Mutational analysis of a minibinder designed against RimP

Target, ribosome maturation factor RimP from unclassified Candidatus Omnitrophota (possibly a single domain): MLIEDSKKNKIREKIEGFLKSEGLSLVEFKLFLKGNSFTVRVIADYPKGGITINDCARLNKLIFSYLDEEKILGDDFVVEVLSPGIDRKLATKEDFLRVKNKIVALWLNTPVKGKQYWEGRLMDIEEKNLFIKDKIQLLKIPLDNIKFAKQKLEV

Starting minibinder, 65 residues: MSKEKLKEIKKAFEKQGYKVEIISDRSLLIYLGNKAVLFQFKPEKLDSGPVSAFLIYLKARGYIN

Structure prediction before any mutation:
Amino acid sequence: MLIEDSKKNKIREKIEGFLKSEGLSLVEFKLFLKGNSFTVRVIADYPKGGITINDCARLNKLIFSYLDEEKILGDDFVVEVLSPGIDRKLATKEDFLRVKNKIVALWLNTPVKGKQYWEGRLMDIEEKNLFIKDKIQLLKIPLDNIKFAKQKLEV
Amino acid sequence: MSKEKLKEIKKAFEKQGYKVEIISDRSLLIYLGNKAVLFQFKPEKLDSGPVSAFLIYLKARGYIN
């Protein structure tokens, strides 16, 4: 079952209105059918970043109320709200600078201290290295040793 | 009836460590660490299946591990 472009645009515009009223920006909007249920996916953040899971939940409730009151997607649907950092790779030095002092997950090409997977708070970024702190130690990770990196969302 | 089913689902998810809110008599908001996901159910879906089937469905769809 396909949804009309005019209906999709109406939903997008309403969601943008909710975001604007909350000081948030719409980074990405998707509306798609998964099985027999529509999924609305909204990626949002503050202009300087820092959206929390509680912000995502609050926005989700606003979107739900709109969709439910207007009966736009029928009786069976899903609403996902997440930050840009969830599905986006951190690849450049600039990407890592935006997440300084946040928790990151790193998958490495070659092991550091016997492990190819590390999670930790990003403490510093130098010309060729990241410095992350896990529970017990500060680790120096060469940027060119990073296969994938992602931010983990704060509470 | 639907409210009682939602309470069962909520309890099952909380036992696994998730935070869950009941938003309406047919909707749940689930905190999945990196996103907030709300499920709106058809009334007949809530009355028809065991809680374990819904957990399996969410796992198959990649919402939980």

The site on the target comprised a helix face (Ile53, Cys56, Ala57, Asn60, Lys61, Phe64, Asp68), an adjacent strand (Phe77 to Leu82), flanking loops including acidic Asp75 and Asp76, and the nearby Lys34 to Thr39 segment. The binder's third strand paired with the target strand through backbone hydrogen bonds at binder positions 36, 38 and 40.

All structures and binding changes came from computation, not experiment. In each round, a script mutated the incumbent, the best binder so far and initially the starting design, and the variant was compared with it.

Round 1. The first variant combined p.Glu21Tyr, in the first strand, with p.Lys45Tyr, in the second helix. The original residues formed salt bridges with target Lys61 and Asp76, respectively. Predicted binding was essentially unchanged, and the starting design stayed. Neither tyrosine held a steady contact, while binder Tyr31 gained a hydrogen bond to target Asn54. The lost bridges seemed dispensable here.

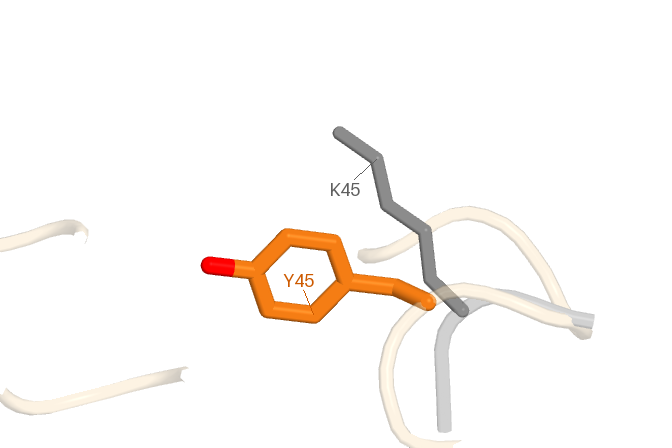
Close-up of p.Lys45Tyr, with the old side chain gray and the new one orange; target residues, blue elsewhere, are too distant to appear. Each close-up shows one of several predicted models, with close polar atoms joined by dashes; the text follows the consensus of the predictions, so the two can differ.

Round 2. p.Leu29Phe altered a second-strand residue lying against target Ala57, Asn60 and Lys61, and p.Gly33Val a loop residue that grazed target Ile53 and Leu153. The variant underperformed in silico and was discarded. Phe29 kept the same partners, and Val33 reached target Ala105, Trp107, Lys150, Lys152 and Leu153. However, binder Ser24 and Ser27 left target Phe64, suggesting that the added bulk shifted the binder on the helix.

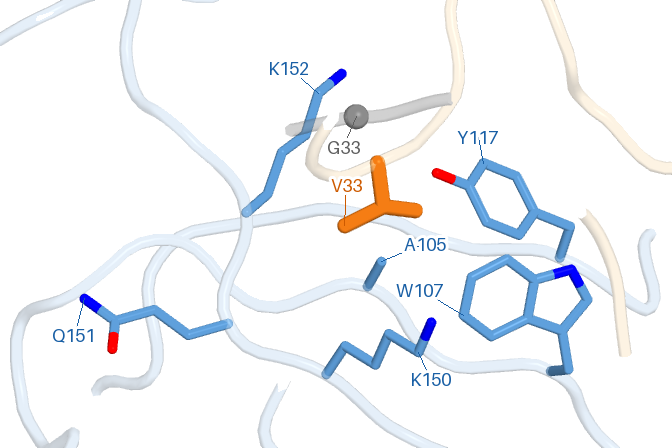
p.Gly33Val with target Ala105, Trp107, Lys150 and Lys152.

Round 3. p.Arg26Glu replaced a loop residue salt-bridged to target Asp75. It came with p.Gln40Ile, where the glutamine packed against target Phe64 and Phe77 and hydrogen-bonded to Asp68. Binding was predicted to be far weaker, and the pair was rejected. No reliable pose emerged. An added negative charge and a lost hydrogen-bond donor both plausibly suited this acidic patch poorly.

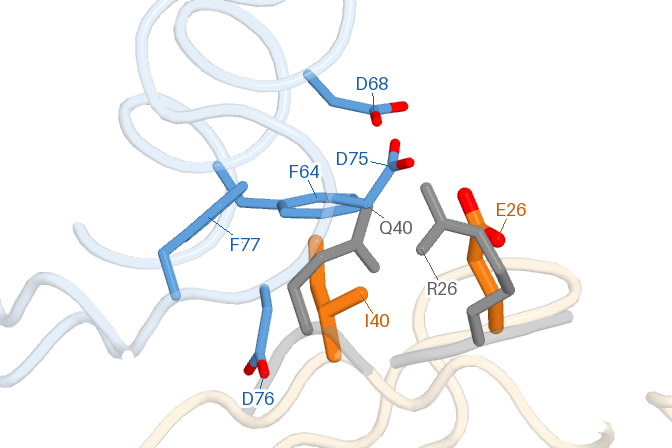
p.Gln40Ile and p.Arg26Glu overlaid on the incumbent's pose, with target Phe64, Asp68 and Asp75.

Round 4. p.Glu21Lys reversed the charge facing target Lys61, and p.Leu38Ser shortened a pairing-strand residue resting on target Phe64. The incumbent remained, as the variant underperformed heavily in silico. Ser38 hydrogen-bonded to target Asn60 and still touched Phe64, but Lys21 now sat near a like charge. Repulsion may have been responsible, although the smaller side chain at 38 could have contributed.

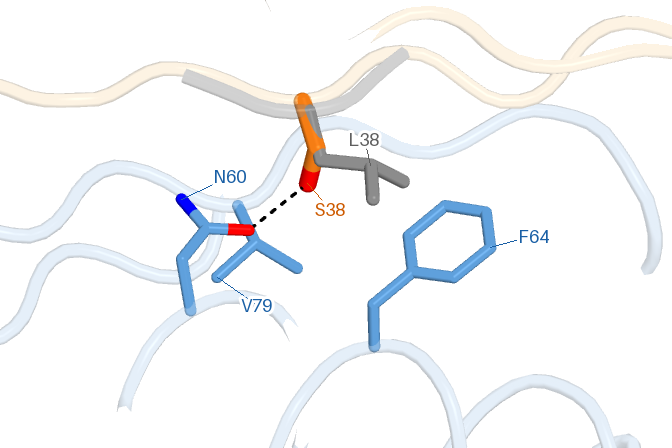
p.Leu38Ser with target Asn60, Phe64 and Val79.

Round 5. p.Gln40Glu changed the binder's hydrogen-bond partner for target Asp68, while p.Arg61Lys changed a third-helix residue lying on target Lys34. This variant was predicted to bind much more weakly and was dropped. Glu40 preserved the strand pairing but placed a carboxylate beside target Asp68 and Asp75, the likeliest cause. The binder's new lysine only brushed target Lys34.

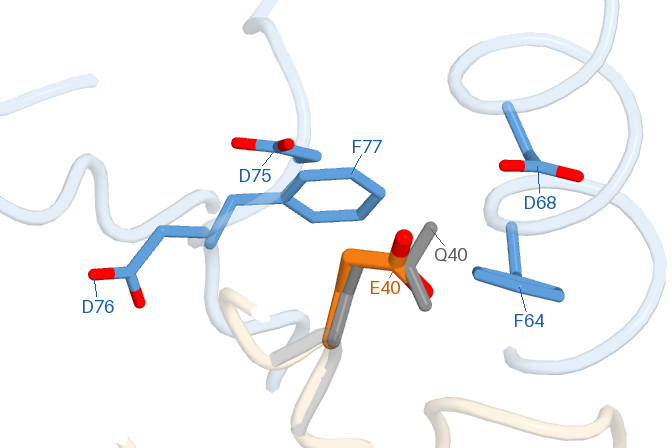
p.Gln40Glu with target Phe64, Asp68, Asp75 and Phe77.

Round 6. p.Leu38Ile and p.Gln40Lys both altered pairing-strand residues that touched target Phe64, the glutamine also contacting Asp68 and Phe77. The variant outperformed the starting design in silico and became the incumbent. Ile38 packed against target Asn60, Lys61 and Phe64. Lys40 retained the aromatic contacts and formed salt bridges with target Asp68 and Asp75, while binder Asn34 gained hydrogen bonds to target Ser83. Complementary charge and a strand-favoring branched residue could both have helped.

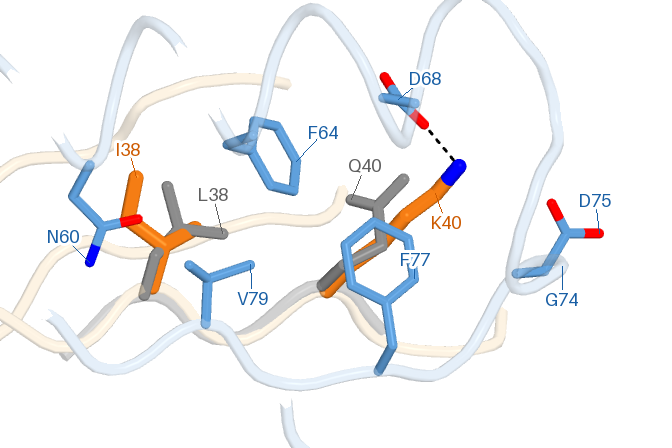
p.Gln40Lys and p.Leu38Ile with target Asn60, Phe64, Asp68 and Asp75.

Round 7. p.Ile23Trp enlarged a first-strand residue on target Phe64. p.Lys42Tyr replaced a loop residue that lay along target Asp75 and Asp76, with a backbone hydrogen bond to the former. Weaker binding was predicted, so neither was kept. Trp23 additionally reached target Lys61, but Tyr42 lost the backbone bond, and binder Arg26 lost its bonds to Asp75. The rings may have disturbed the fit against the acidic loop.

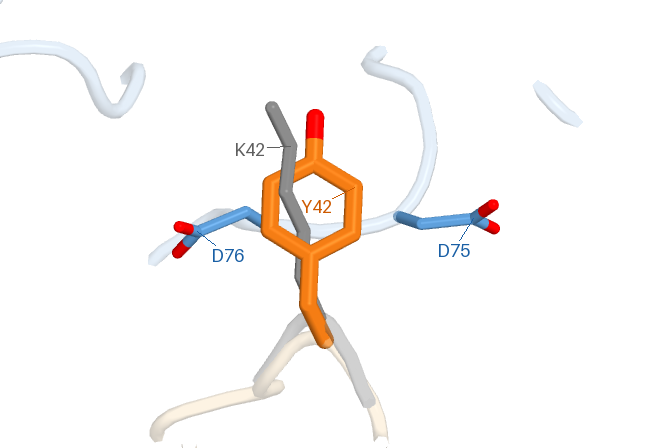
p.Lys42Tyr with target Asp75 and Asp76.

Round 8. p.Val37Tyr, at a pairing-strand residue touching target Glu80, accompanied p.Arg61Met, at the residue contacting target Lys34. The pair underperformed in silico and was set aside. Met61 preserved the old contacts. Tyr37 hydrogen-bonded to Glu80, but binder Tyr63 lost its hold on that residue, so one tyrosine apparently displaced the other.

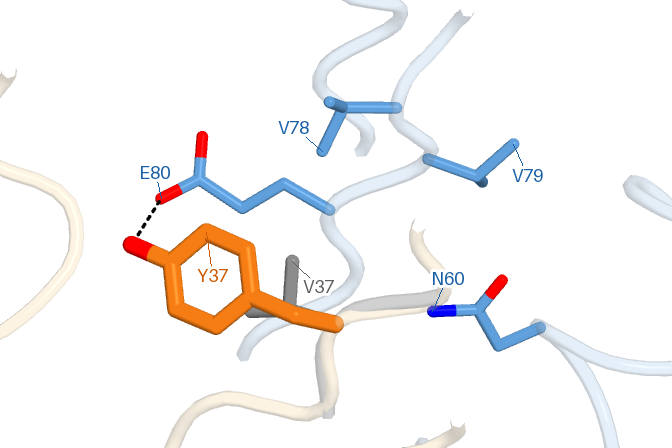
p.Val37Tyr with target Val78, Val79 and Glu80.

Round 9. p.Glu21Pro removed the partner of target Lys61. p.Ala36Glu replaced a small residue that packed on target Cys56 and Ala57 and made backbone bonds to Asn60 and Val81. The variant was predicted to bind far more weakly and was abandoned. It could not be placed with confidence. Glutamate was probably too long and charged for this largely nonpolar pocket, and proline may have disrupted the first strand.

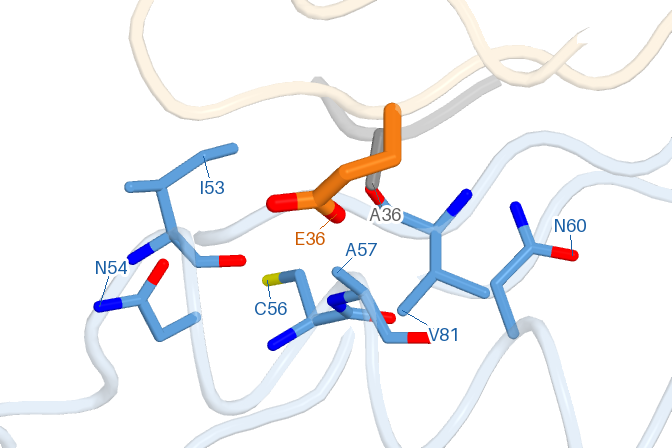
p.Ala36Glu overlaid on the incumbent's pose, with target Ile53, Cys56, Ala57 and Asn60.

Round 10. p.Ala36Lys addressed the same pocket by target Cys56 and Ala57, while p.Lys40Val replaced the lysine bridging target Asp68 and Asp75. In silico, the variant underperformed by a wide margin, and the incumbent stood. Again, no dependable pose was obtained. Crowding a charge into the pocket and removing one from the acidic patch were both plausible causes.

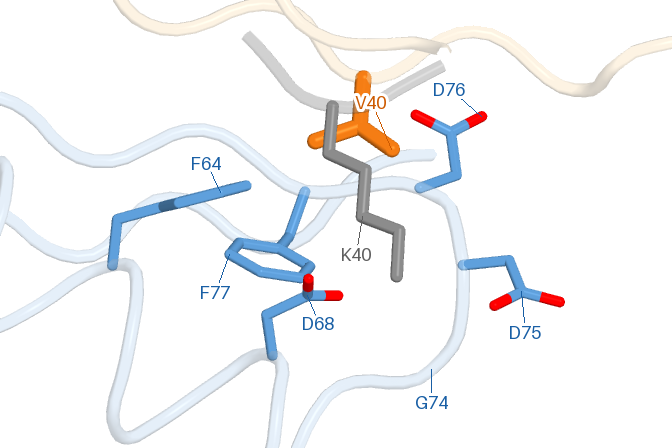
p.Lys40Val overlaid on the incumbent's pose, with target Phe64, Asp68 and Asp75.

Round 11. p.Leu32Ser changed a second-strand residue with no steady target contact, and p.Phe39His a pairing-strand residue on target Val78. Tighter binding was predicted, and both were carried forward. His39 stayed on Val78 and hydrogen-bonded to target Asp76, while Ser32 remained off the interface. Binder Lys35 gained a salt bridge to target Glu80, although Lys40 lost its bridge to Asp75. A polar ring may have suited the boundary between valine and aspartate, but its effect was not isolated.

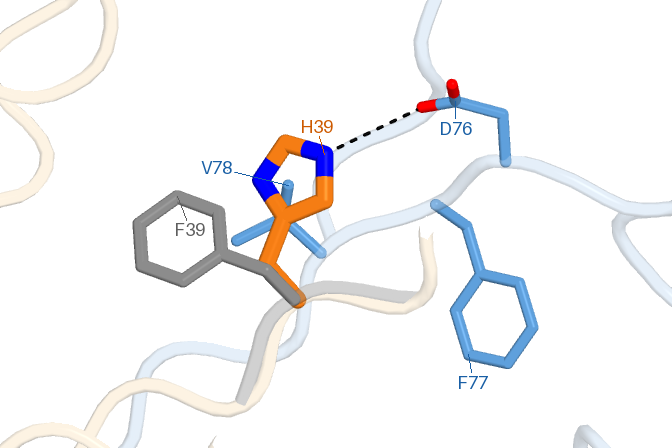
p.Phe39His with target Asp76, Phe77 and Val78.

Round 12. p.Lys35His replaced the lysine that bridged target Glu80 and touched Leu82. p.Tyr63His replaced a loop residue packed on target Lys34, Thr39, Val78 and Glu80. The variant was predicted to bind more weakly and was not retained. His35 kept only Leu82; His63 hydrogen-bonded to Glu80 but lost the Lys34 contact and a hydrogen bond to Thr39. Losing the positive charge beside Glu80 was a likely factor.

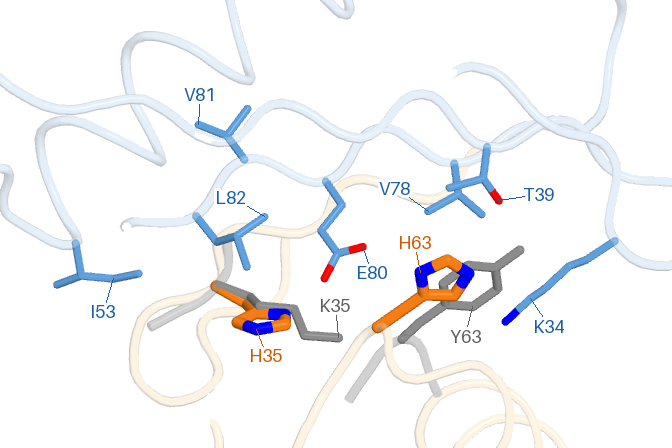
p.Tyr63His and p.Lys35His with target Thr39, Val78, Glu80 and Leu82.

Round 13. p.Ala36Val modestly enlarged the residue against target Cys56 and Ala57, and p.Gly49Lys altered a loop position lacking steady target contact. This combination outperformed the incumbent in silico and replaced it. Val36 kept its backbone bonds and extended its packing to target Ile53 and Asn60, probably filling the pocket better. Lys49 made no lasting contact, though an indirect contribution remained possible.

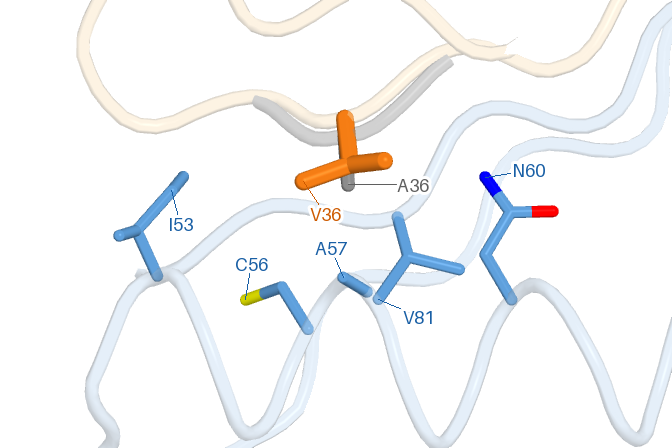
p.Ala36Val with target Ile53, Cys56, Ala57, Asn60 and Val81.

Round 14. p.Ile38Ser reduced the residue packed on target Asn60, Lys61 and Phe64, and p.Tyr63Arg replaced the ring over target Lys34, Thr39, Val78 and Glu80. The two designs performed comparably in silico, so the incumbent stayed. Ser38 gave up Lys61 but hydrogen-bonded to Asn60, and Arg63 took over the Glu80 salt bridge from binder Lys35. Gains and losses apparently balanced. Serine's acceptance here pointed toward Lys21 as the larger problem in round 4.

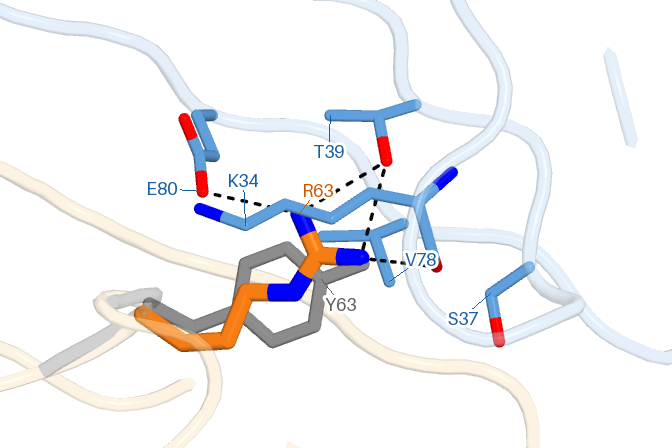
p.Tyr63Arg with target Lys34, Thr39, Val78 and Glu80.

Round 15. p.Tyr31His shrank a second-strand residue covering target Ile53 and Ala57, while p.Lys40Gln restored the original residue where lysine had bridged target Asp68. Much weaker binding was predicted, and the variant was rejected. His31 lost Ala57, and Gln40 kept target Phe64 and Phe77 but neither Asp68 nor Asp75. The result supported a role for the positive charge, though reduced helix packing may also have mattered.

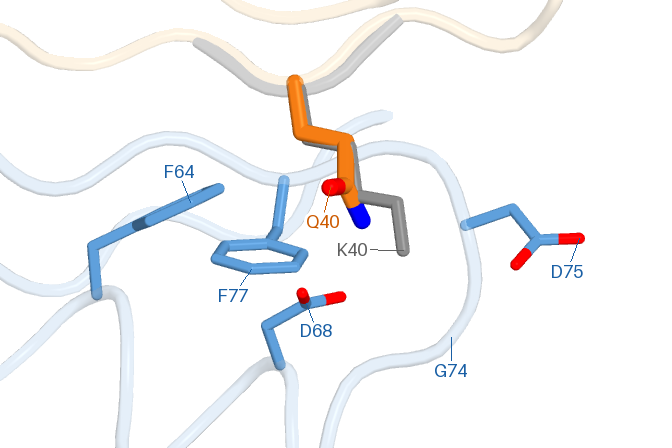
p.Lys40Gln with target Phe64, Asp68, Asp75 and Phe77.

Round 16. p.Arg26Tyr replaced a residue hydrogen-bonded to the backbone of target Asp75, and p.Lys35Glu reversed the charge paired with target Glu80. The variant underperformed in silico, leaving the incumbent in place. Tyr26 found no steady partner, Glu35 sat beside Glu80, and binder Asn34 lost its bonds to the target Ser83 backbone. Repulsion may have loosened this end of the pairing strand.

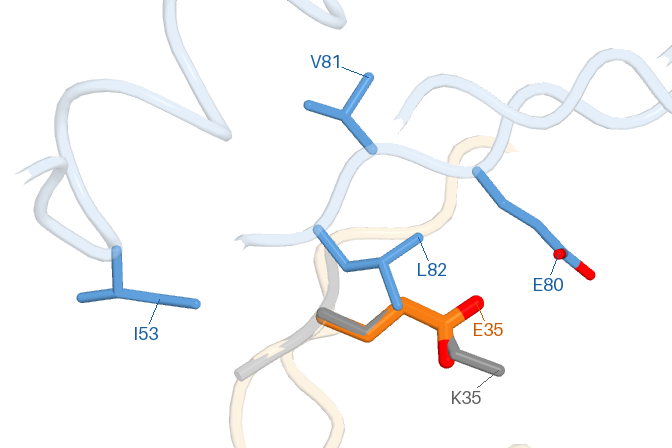
p.Lys35Glu with target Ile53, Glu80, Val81 and Leu82.

Round 17. p.Asn34Glu and p.Lys42Ala altered loops at opposite ends of the pairing strand, where the old residues hydrogen-bonded to target Ser83 and to Asp75 and Asp76, respectively. Predicted binding hardly moved, and neither was adopted. Glu34 merely skimmed the target, whereas Ala42 preserved the lysine's contacts. Position 42 therefore seemed to act mainly through its backbone.

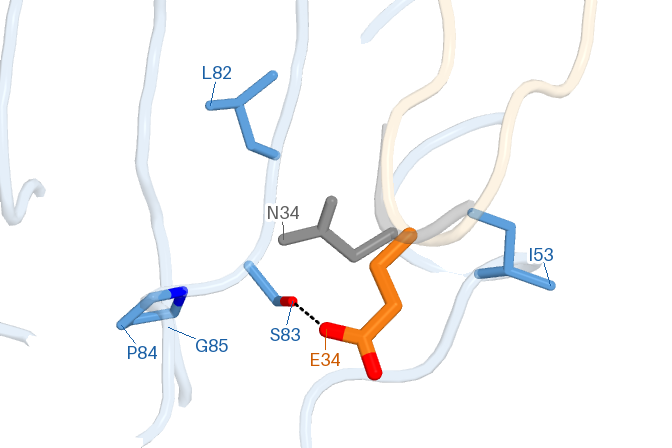
p.Asn34Glu with target Ile53, Leu82, Ser83 and Pro84.

Round 18. p.Asn34Gly and p.Lys42Arg revisited those partners of target Ser83 and of Asp75 and Asp76. The variant matched the incumbent in silico and did not replace it. Gly34 lost the Ser83 bonds. Arg42 added a salt bridge to Asp76, but binder Glu44 approached the like-charged Asp75. These peripheral interactions appeared to be minor or to cancel.

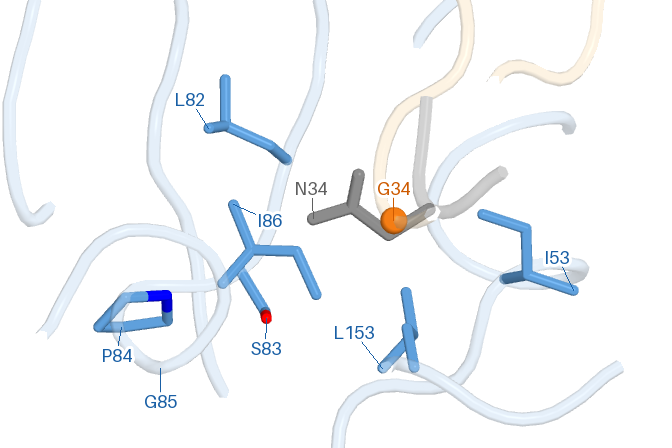
p.Asn34Gly with target Ile53, Leu82, Ser83 and Ile86.

The best design overall came from round 13 and carried p.Leu32Ser, p.Ala36Val, p.Leu38Ile, p.Phe39His, p.Gln40Lys and p.Gly49Lys. It was predicted to bind far more tightly than the starting design, with a confidently modelled interface.

Final sequence: MSKEKLKEIKKAFEKQGYKVEIISDRSLLIYSGNKVVIHKFKPEKLDSKPVSAFLIYLKARGYIN

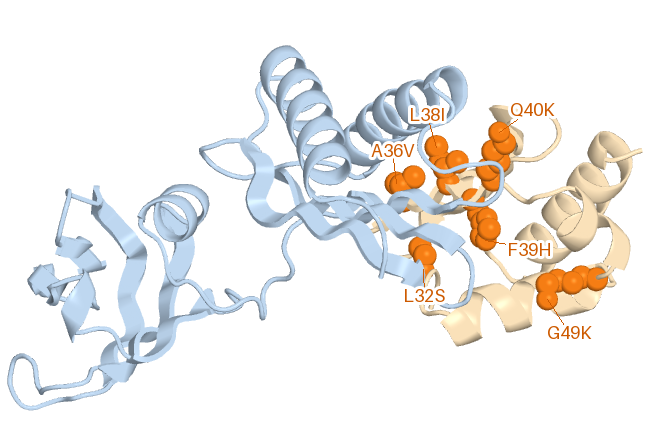
The final complex, with the target pale blue, the binder pale orange and the mutated side chains as orange spheres.

Although mutations were only tested in pairs, the predictions favored a binder strand paired with target Phe77, Val79 and Val81. Along it, they favored compact, nonpolar valine at position 36 against target Ile53, Cys56 and Ala57, and lysine at 40, lying over Phe64 and Phe77 to reach Asp68. Isoleucine suited 38, although serine was tolerated in one combination. Histidine suited 39, but its bond to target Asp76 was absent from the final model. Around this core, the predictions favored retaining Tyr31 on the target helix and a positive charge near target Glu80, from binder position 35 or 63. Position 34 was permissive, and 42 accepted small or flexible residues that preserved its backbone bonds.

The predictions disfavored long, charged side chains at 36 and replacement of the lysine at 40. They also argued against acidic groups facing target Asp68, Asp75 or Glu80, a positive charge facing target Lys61, and bulky additions that displaced established contacts.